Designing a minibinder against a bacterial thioesterase

The chemical problem at this site was to cover greasy side chains while accommodating the charged ones around them. The target, a bacterial thioesterase, offered a hydrophobic patch spread over helices and strands, bordered by acids and arginines, and the binder was an 80-residue miniprotein. Every structure was modelled and every effect on binding was judged by a computed score, with nothing measured at the bench.

The target sequence: MSAYERTYTVRWADMDPNGHMRHSAYADYAAQHRIEYLSEHGFTLPFFAKTGIGPILFREDTRFLKELHINEQLRVTGELSGLSEDGSRWNIVHTLYKPDGRPAATVTVEGAWLDLRARKLTIPPIEITALMRELPRHASYQDIIREK

The starting binder: GERYPTADDVAAVAKQLLDLPPDDDDNVAVERGPPYPFPTRDANGRPGETFIVQRVRVIARRDGRVATVSALVPPDAERR

A model of the two together, with the target as the first chain:
């Protein structure tokens, strides 16, 4: 299965005054990719409001490789690099590609699921865990082993 | 009653991820971003619902460990 991917056009709002992409914009495109993946599979805002859960990140590491400029077509991929058995923890590597196919950045994330009312980490519905397992696996993939 | 996540709610979870008490204010530095809109597309590629993201970064003063937590909030929280 091909990596799940989305194409975005770099916008004026993404640029700093010197014409370079803002450092935070890379992570924002990665987050947009994740949110849209969930939404396309039925896990939308009404779903999250009803269940009272939401995804959270607790690590986000951006590696800058090439500059991105206004109006460039940016291709974003997401590959699973870790998942716990119950789906409560997940790691993804996003790669942001320039139009010529060279990587411009990577965004590596480690995440979990928050119970919004209890203010604590939770196990997501099994349907979400199944969806996460359908992502292509990054070469670094390792099961996340959690202590009880 | 009705309660939506605030920066404090998100910070409490970030402290928990660092094995700190959720109400610890003395041993952490907390950086709060303003909530921001995050537009999405629906299955047909048309504009979908806009999520609101609340982001908080917590830094343990003792050892410099960092937890950054972003949570989704409803875009119409003012009505609740």
């Amino acid at each position: 299965m091909s990596a799940y991917e989305r194409t975005y056009t770099v916008r004026w709002a993404d640029m700093d005054p010197n014409g370079h992409m803002r450092h935070s914009a890379y992570a924002d495109y990665a987050a947009q990719h994740r949110i849209e993946y969930l939404s396309e599979h039925g896990f939308t805002l009404p779903f999250f409001a009803k269940t009272g859960i939401g995804p959270i990140l607790f690590r986000e590491d951006t590696r800058f490789l090439k500059e991105l400029h206004i109006n460039e077509q940016l291709r974003v991929t997401g590959e699973l690099s870790g998942l716990s058995e119950d789906g409560s923890r997940w790691n993804i590597v996003h790669t942001l590609y320039k139009p010529d196919g060279r990587p411009a950045a990577t965004v590596t994330v480690e995440g979990a699921w928050l119970d919004l009312r209890a203010r604590k980490l939770t196990i997501p519905p099994i349907e979400i865990t199944a969806l996460m397992r359908e992502l292509p696996r990054h070469a670094s993939y390792q099961d996340i082993i959690r202590e009880k | 009653g009705e309660r939506y996540p605030t920066a404090d709610d998100v910070a409490a979870v970030a402290k928990q991820l660092l094995d700190l008490p959720p109400d610890d204010d003395d041993n952490v530095a907390v950086e709060r971003g303003p909530p921001y809109p995050f537009p999405t597309r629906d299955a047909n590629g048309r504009p979908g619902e806009t999520f609101i993201v609340q982001r908080v970064r917590v830094i343990a003063r003792r050892d410099g460990r960092v937890a950054t937590v972003s949570a989704l909030v409803p875009p119409d929280a003012e009505r609740r």

Each candidate was compared with the parent sequence, meaning the best design up to that point.

The first candidate carried L72Y, in the binder's fourth strand, and was far superior by the score. Leucine had only grazed target I35 and P55. In a shifted pose, tyrosine lay against target D28 and A31 and hydrogen-bonded to D28 and the backbone of A27. A ring tipped with a hydroxyl probably suited this partly polar helix face. The binder's N-terminal loop also gained contacts with target A49 and L116, and this candidate became the parent sequence.

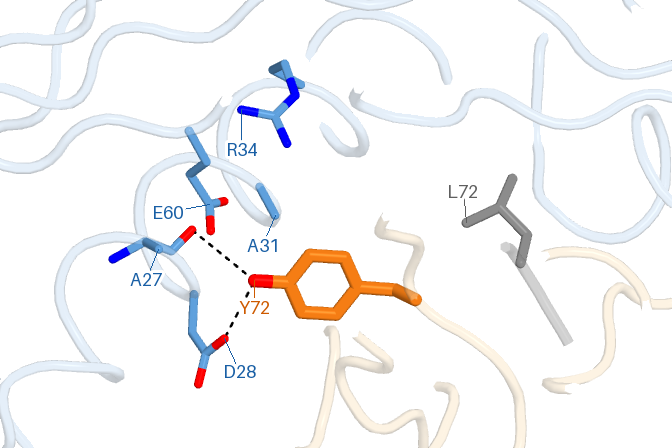
L72Y near target A27, D28 and A31, with the old binder laid onto the new pose, the old side chain gray, the new one orange and target residues blue. Only one of the repeated predictions is pictured each time, with dashes for its possible hydrogen bonds; the discussion ignores those that don't recur across predictions.

Combining A12Y, D42N and F51V left the score essentially unchanged. Binder position 12 rested on target R119 either way, and position 42 stayed at the fringe. In the third strand, the smaller V51 gave up target P46 but kept L45. The parent sequence was retained.

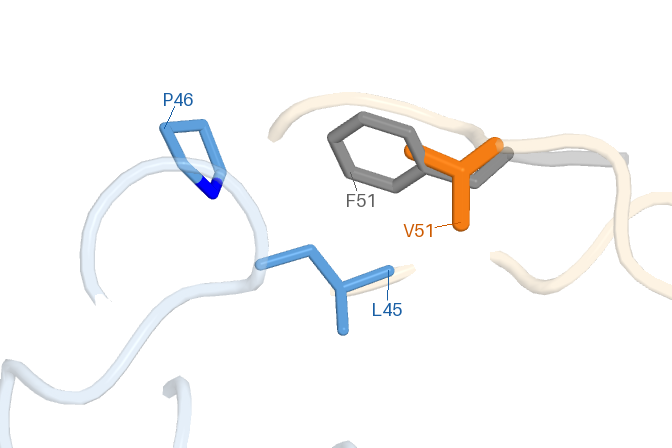
F51V beside target L45 and P46.

Q16D, L17Y and R41T together were far inferior by the score. In the binder's helix, D16 lost glutamine's hydrogen bond to the target R119 backbone, while Y17 kept target F58 and added R89. T41 traded a salt bridge with target E40 for hydrogen bonds to Q32. The pose moved and N-terminal contacts were lost, but no single swap could be blamed.

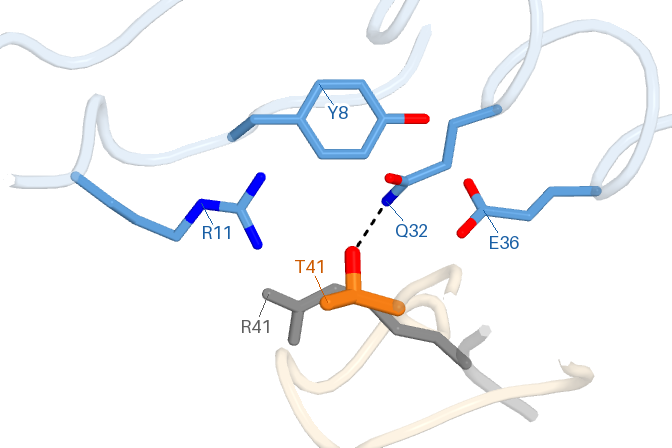
R41T near target Q32 and E36, with the old binder laid onto the new pose.

With R3K, P5I and F51Y, the candidate was superior by the score. In the N-terminal loop, K3 lost arginine's hydrogen bond to the target L116 backbone but also its proximity to the like-charged R119, and I5 packed on L116 as proline had. Y51 kept target L45 and P46, reached I35 and hydrogen-bonded to the L45 backbone. Less repulsion and fuller packing may both have helped. All three swaps entered the parent sequence.

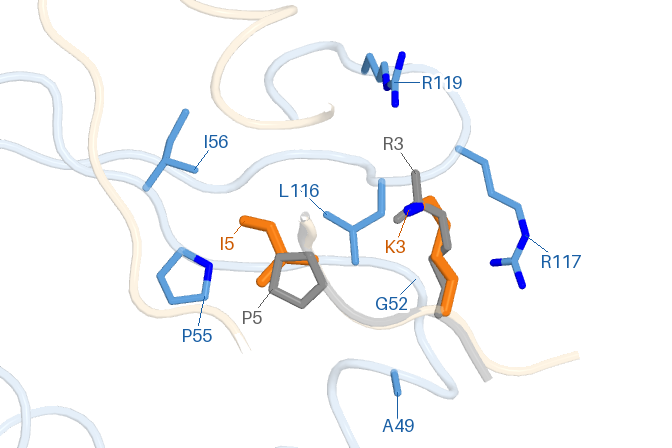
R3K and P5I near target A49, L116, R117 and R119.

Q16E scored about level with the parent sequence and was not kept. A salt bridge with target K120 replaced the hydrogen bond to the R119 backbone, apparently an even trade.

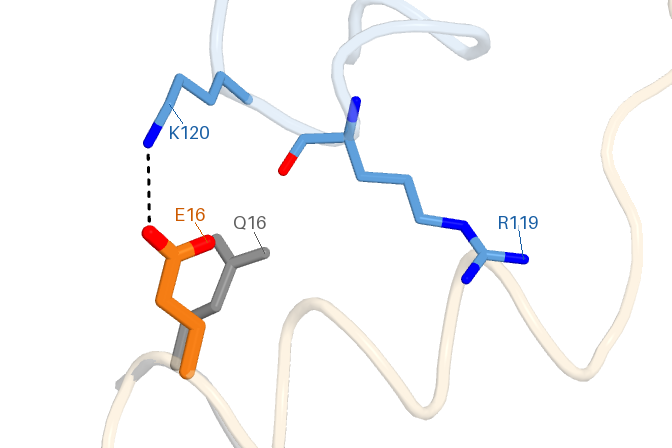
Q16E beside target R119 and K120.

The helix swap D9S was inferior by the score. Aspartate had formed a salt bridge with target R119, which the neutral serine only brushed. Binder G1 and K3 also lost contacts, suggesting that the charge pair had helped to seat the neighbouring loop.

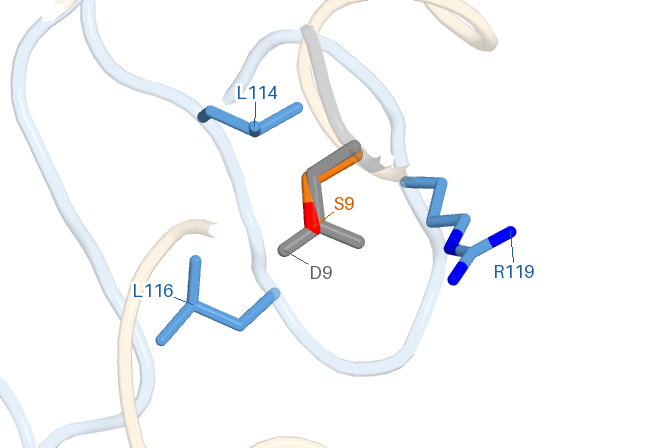
D9S near target L114, L116 and R119.

Y72R proved far inferior by the score. Tyrosine's packing and hydrogen bonds at target A27, D28 and A31 vanished, and the pose shifted. Arginine might in principle have paired with D28, yet it found no stable partner. As with leucine, the likely shortcoming was the lack of a flat ring bearing a hydroxyl.

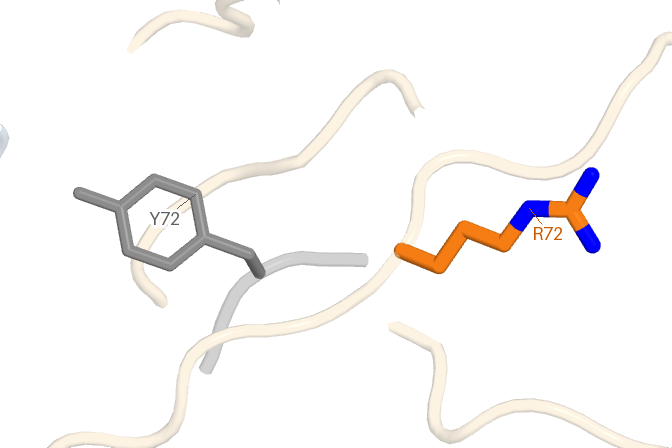
Y72R, with the old binder laid onto the new pose and no target residue close enough to be drawn.

The score hardly moved for E2Y, T6V and E49I. Binder Y2 added target P46 to its existing contacts with A49 and K50, while binder positions 6 and 49 went from marginal contact to nothing steady. The extra hydrophobic surface brought no predicted gain, and the parent sequence stood.

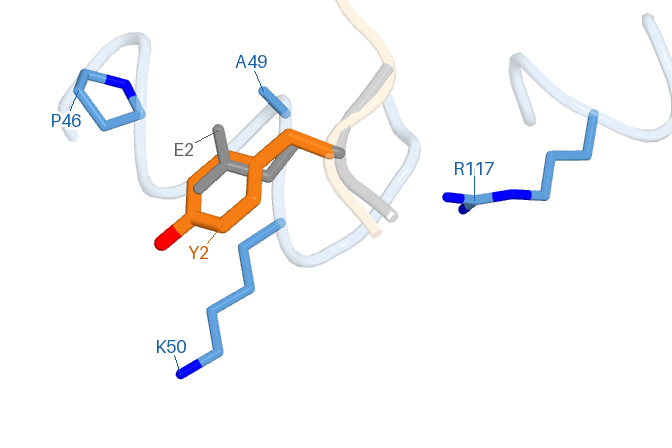
E2Y near target P46, A49 and K50.

Q16I was likewise indistinguishable from the parent sequence by the score. Isoleucine could not make glutamine's hydrogen bond to the target R119 backbone and only skimmed that residue, so the bond appeared dispensable.

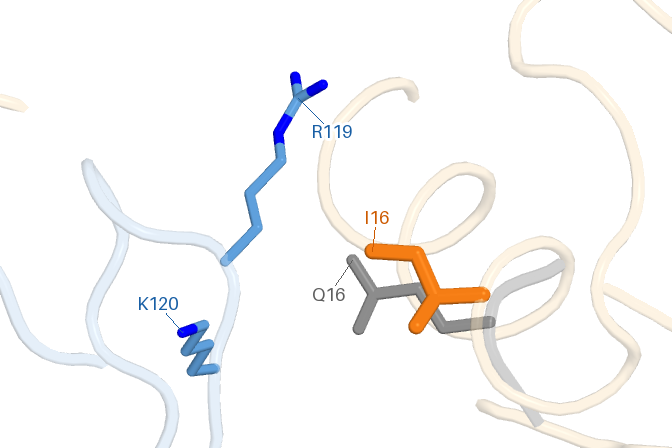
Q16I beside target R119 and K120.

P39S, in the binder's second strand, made no appreciable difference to the score. Proline had sat loosely by target Q32 and E36, whereas serine made a backbone hydrogen bond to Q32. The added bond did not translate into a predicted gain, and the swap was left behind.

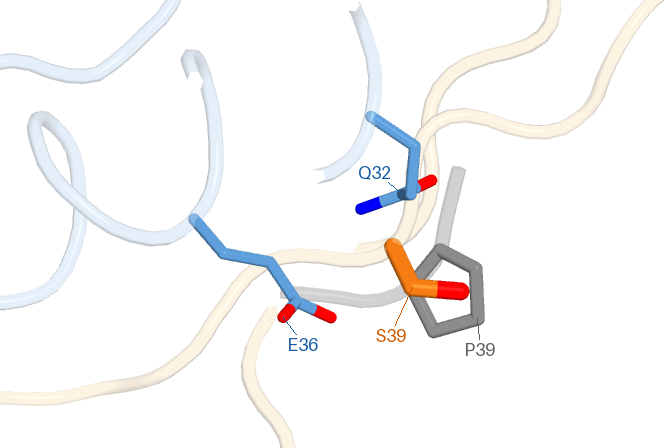
P39S near target Q32 and E36.

By the score, S70L was far inferior. Binder S70 had paired backbone to backbone with L57 on a target strand. With leucine, that bond disappeared, only a glancing contact with target A31 remained, and the shifted pose also broke the salt bridge from binder D9 to target R119. The branched, greasy side chain may have been hard to accommodate without disturbing the strand pairing.

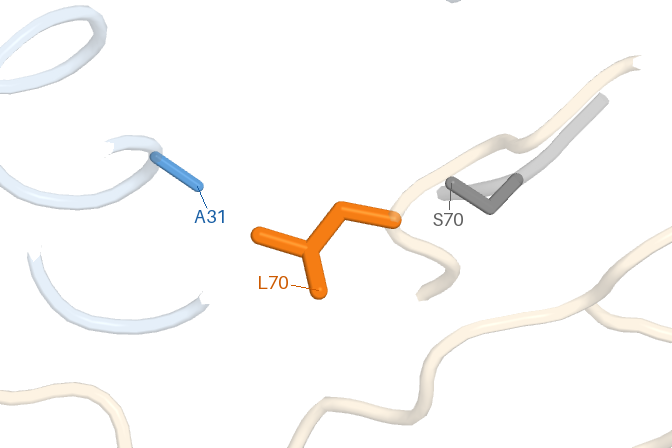
S70L near target A31, with the old binder laid onto the new pose.

A candidate bearing Y36Q, R41Q and Y51W was far inferior by the score. Binder Y36 had packed on target R11 and D28 and hydrogen-bonded to D14, while glutamine scarcely reached D28. Q41 lost arginine's salt bridge with target E36. The bulkier W51 touched target L45, P46 and A49 but no longer I35. The binder adopted a different pose, and the three effects could not be separated.

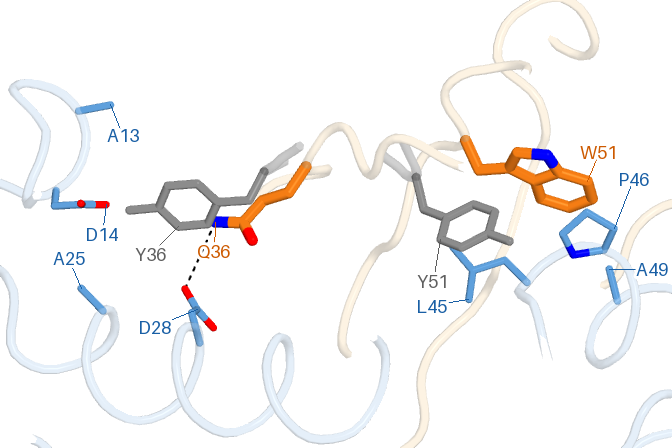
Y51W and Y36Q among target D14, D28, L45, P46 and A49.

G1Q, K3Y and S70I came out inferior by the score. Binder Q1 lost the backbone hydrogen bond to target R117, and Y3 kept its bond to A49 but left L116. I70 packed on target I35 and gave up the pairing with L57 as the pose shifted. This echoed S70L, although the loop swaps could also have contributed.

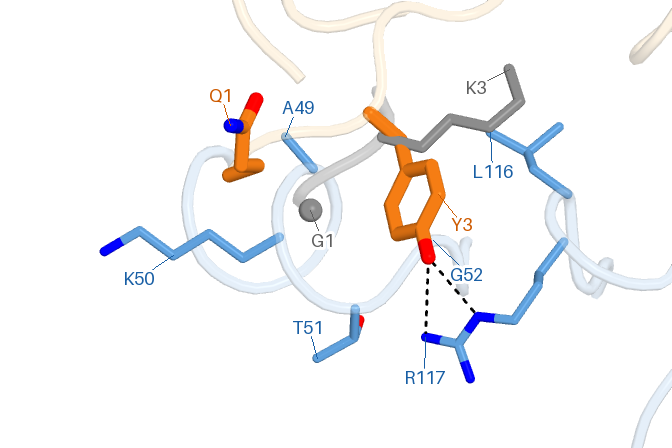
K3Y and G1Q near target A49, K50, L116 and R117.

The combination of D9E, R41M and D42Y was far inferior by the score. In the parent sequence, binder D9 and R41 had formed salt bridges with target R119 and E36, and D42 had lain near E40. The candidate could not be placed reliably on the target, so there were no new contacts to explain the result.

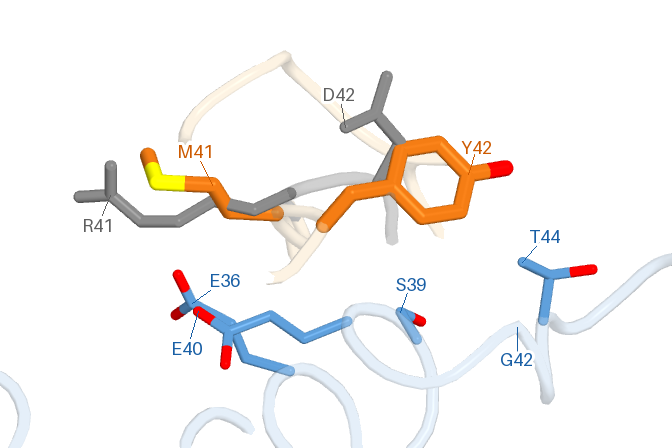
R41M and D42Y near target E36, S39 and E40, with the variant laid onto the earlier design's pose.

S70R matched the parent sequence by the score, without replacing it. Arginine preserved the backbone bond to target L57 and added a salt bridge with E60. Size alone therefore did not explain the leucine result. A flexible chain able to reach a polar partner seemed compatible with the strand pairing.

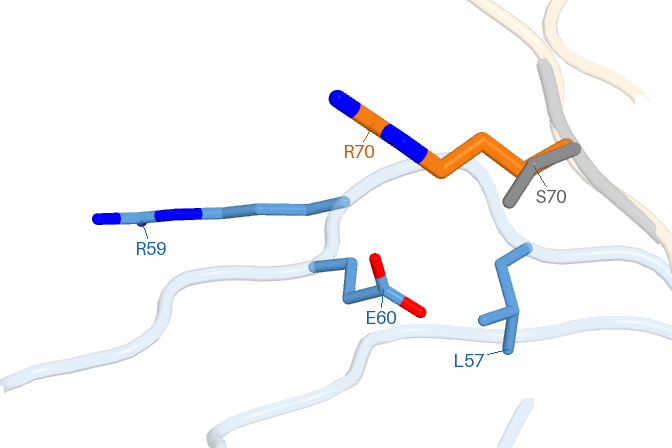
S70R beside target L57, R59 and E60.

For the loop swap D42H, the score was much the same, and the parent sequence stayed. Histidine, like aspartate, made only fleeting contact with target E40, as expected for a peripheral position.

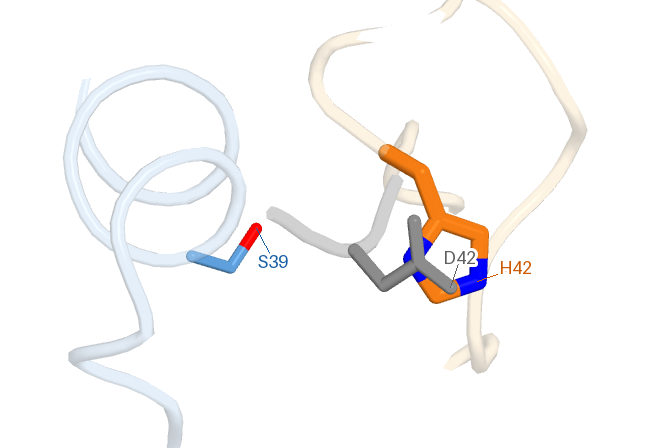
D42H near target S39.

Y4P, D9E and Y36F gave a candidate far inferior by the score. Binder P4 lost tyrosine's packing on target L45 and A49, and G1 and K3 lost contacts too. E9 kept the salt bridge with target R119. Without the hydroxyl, F36 still packed on target D28 but lost D14 and R11. Disruption of the N-terminal loop was a plausible cause, though no swap was isolated.

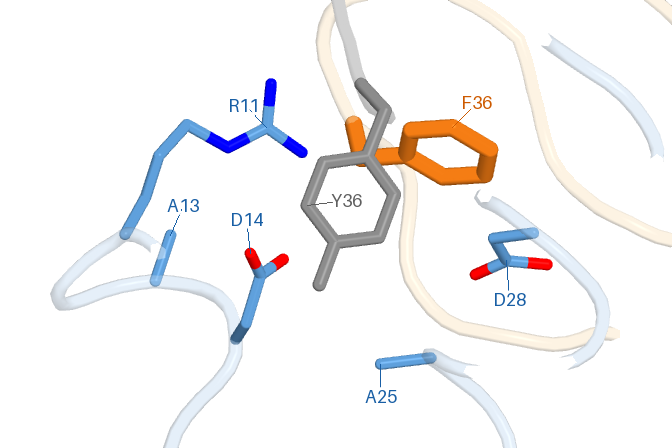
Y36F near target R11, D14 and D28.

The best design overall carried L72Y, R3K, P5I and F51Y. It was far superior to the start by the score, and its interface was predicted with confidence.

Its sequence: GEKYITADDVAAVAKQLLDLPPDDDDNVAVERGPPYPFPTRDANGRPGETYIVQRVRVIARRDGRVATVSAYVPPDAERR

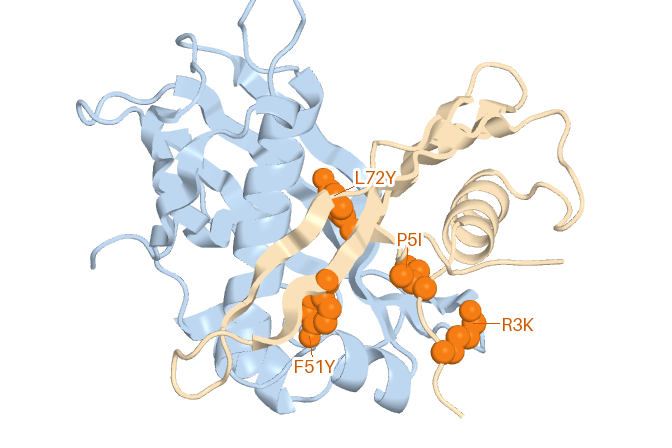
The whole final complex, with the target pale blue, the binder pale orange and the side chains that differ from the start as orange spheres.

On the evidence of single swaps, the predictions favored tyrosine at binder position 72, against target A27, D28 and A31, and an acid at position 9, facing target R119. They also favored keeping position 70 paired with the backbone of target L57, which serine and arginine both allowed.

Less direct evidence favored an N-terminal loop lying along target A49, L116 and R117, with lysine at 3, tyrosine at 4 and isoleucine at 5. Binder Y36 by target D14 and D28, and R41 by target E36, looked worth keeping, although they were only changed alongside other residues. Binder F38 and Y51 covered the hydrophobic surface around target I35 and L45, but F38 was never varied, and Y51's hydrogen bond came and went without predicted cost.

Binder positions 16, 39 and 42 tolerated single swaps, and extra contacts alone were no guarantee of stronger predicted binding. The predictions argued against leucine or arginine at 72, removing the charge at 9, branched hydrophobic side chains at 70, and changes that lifted the N-terminal loop off the target.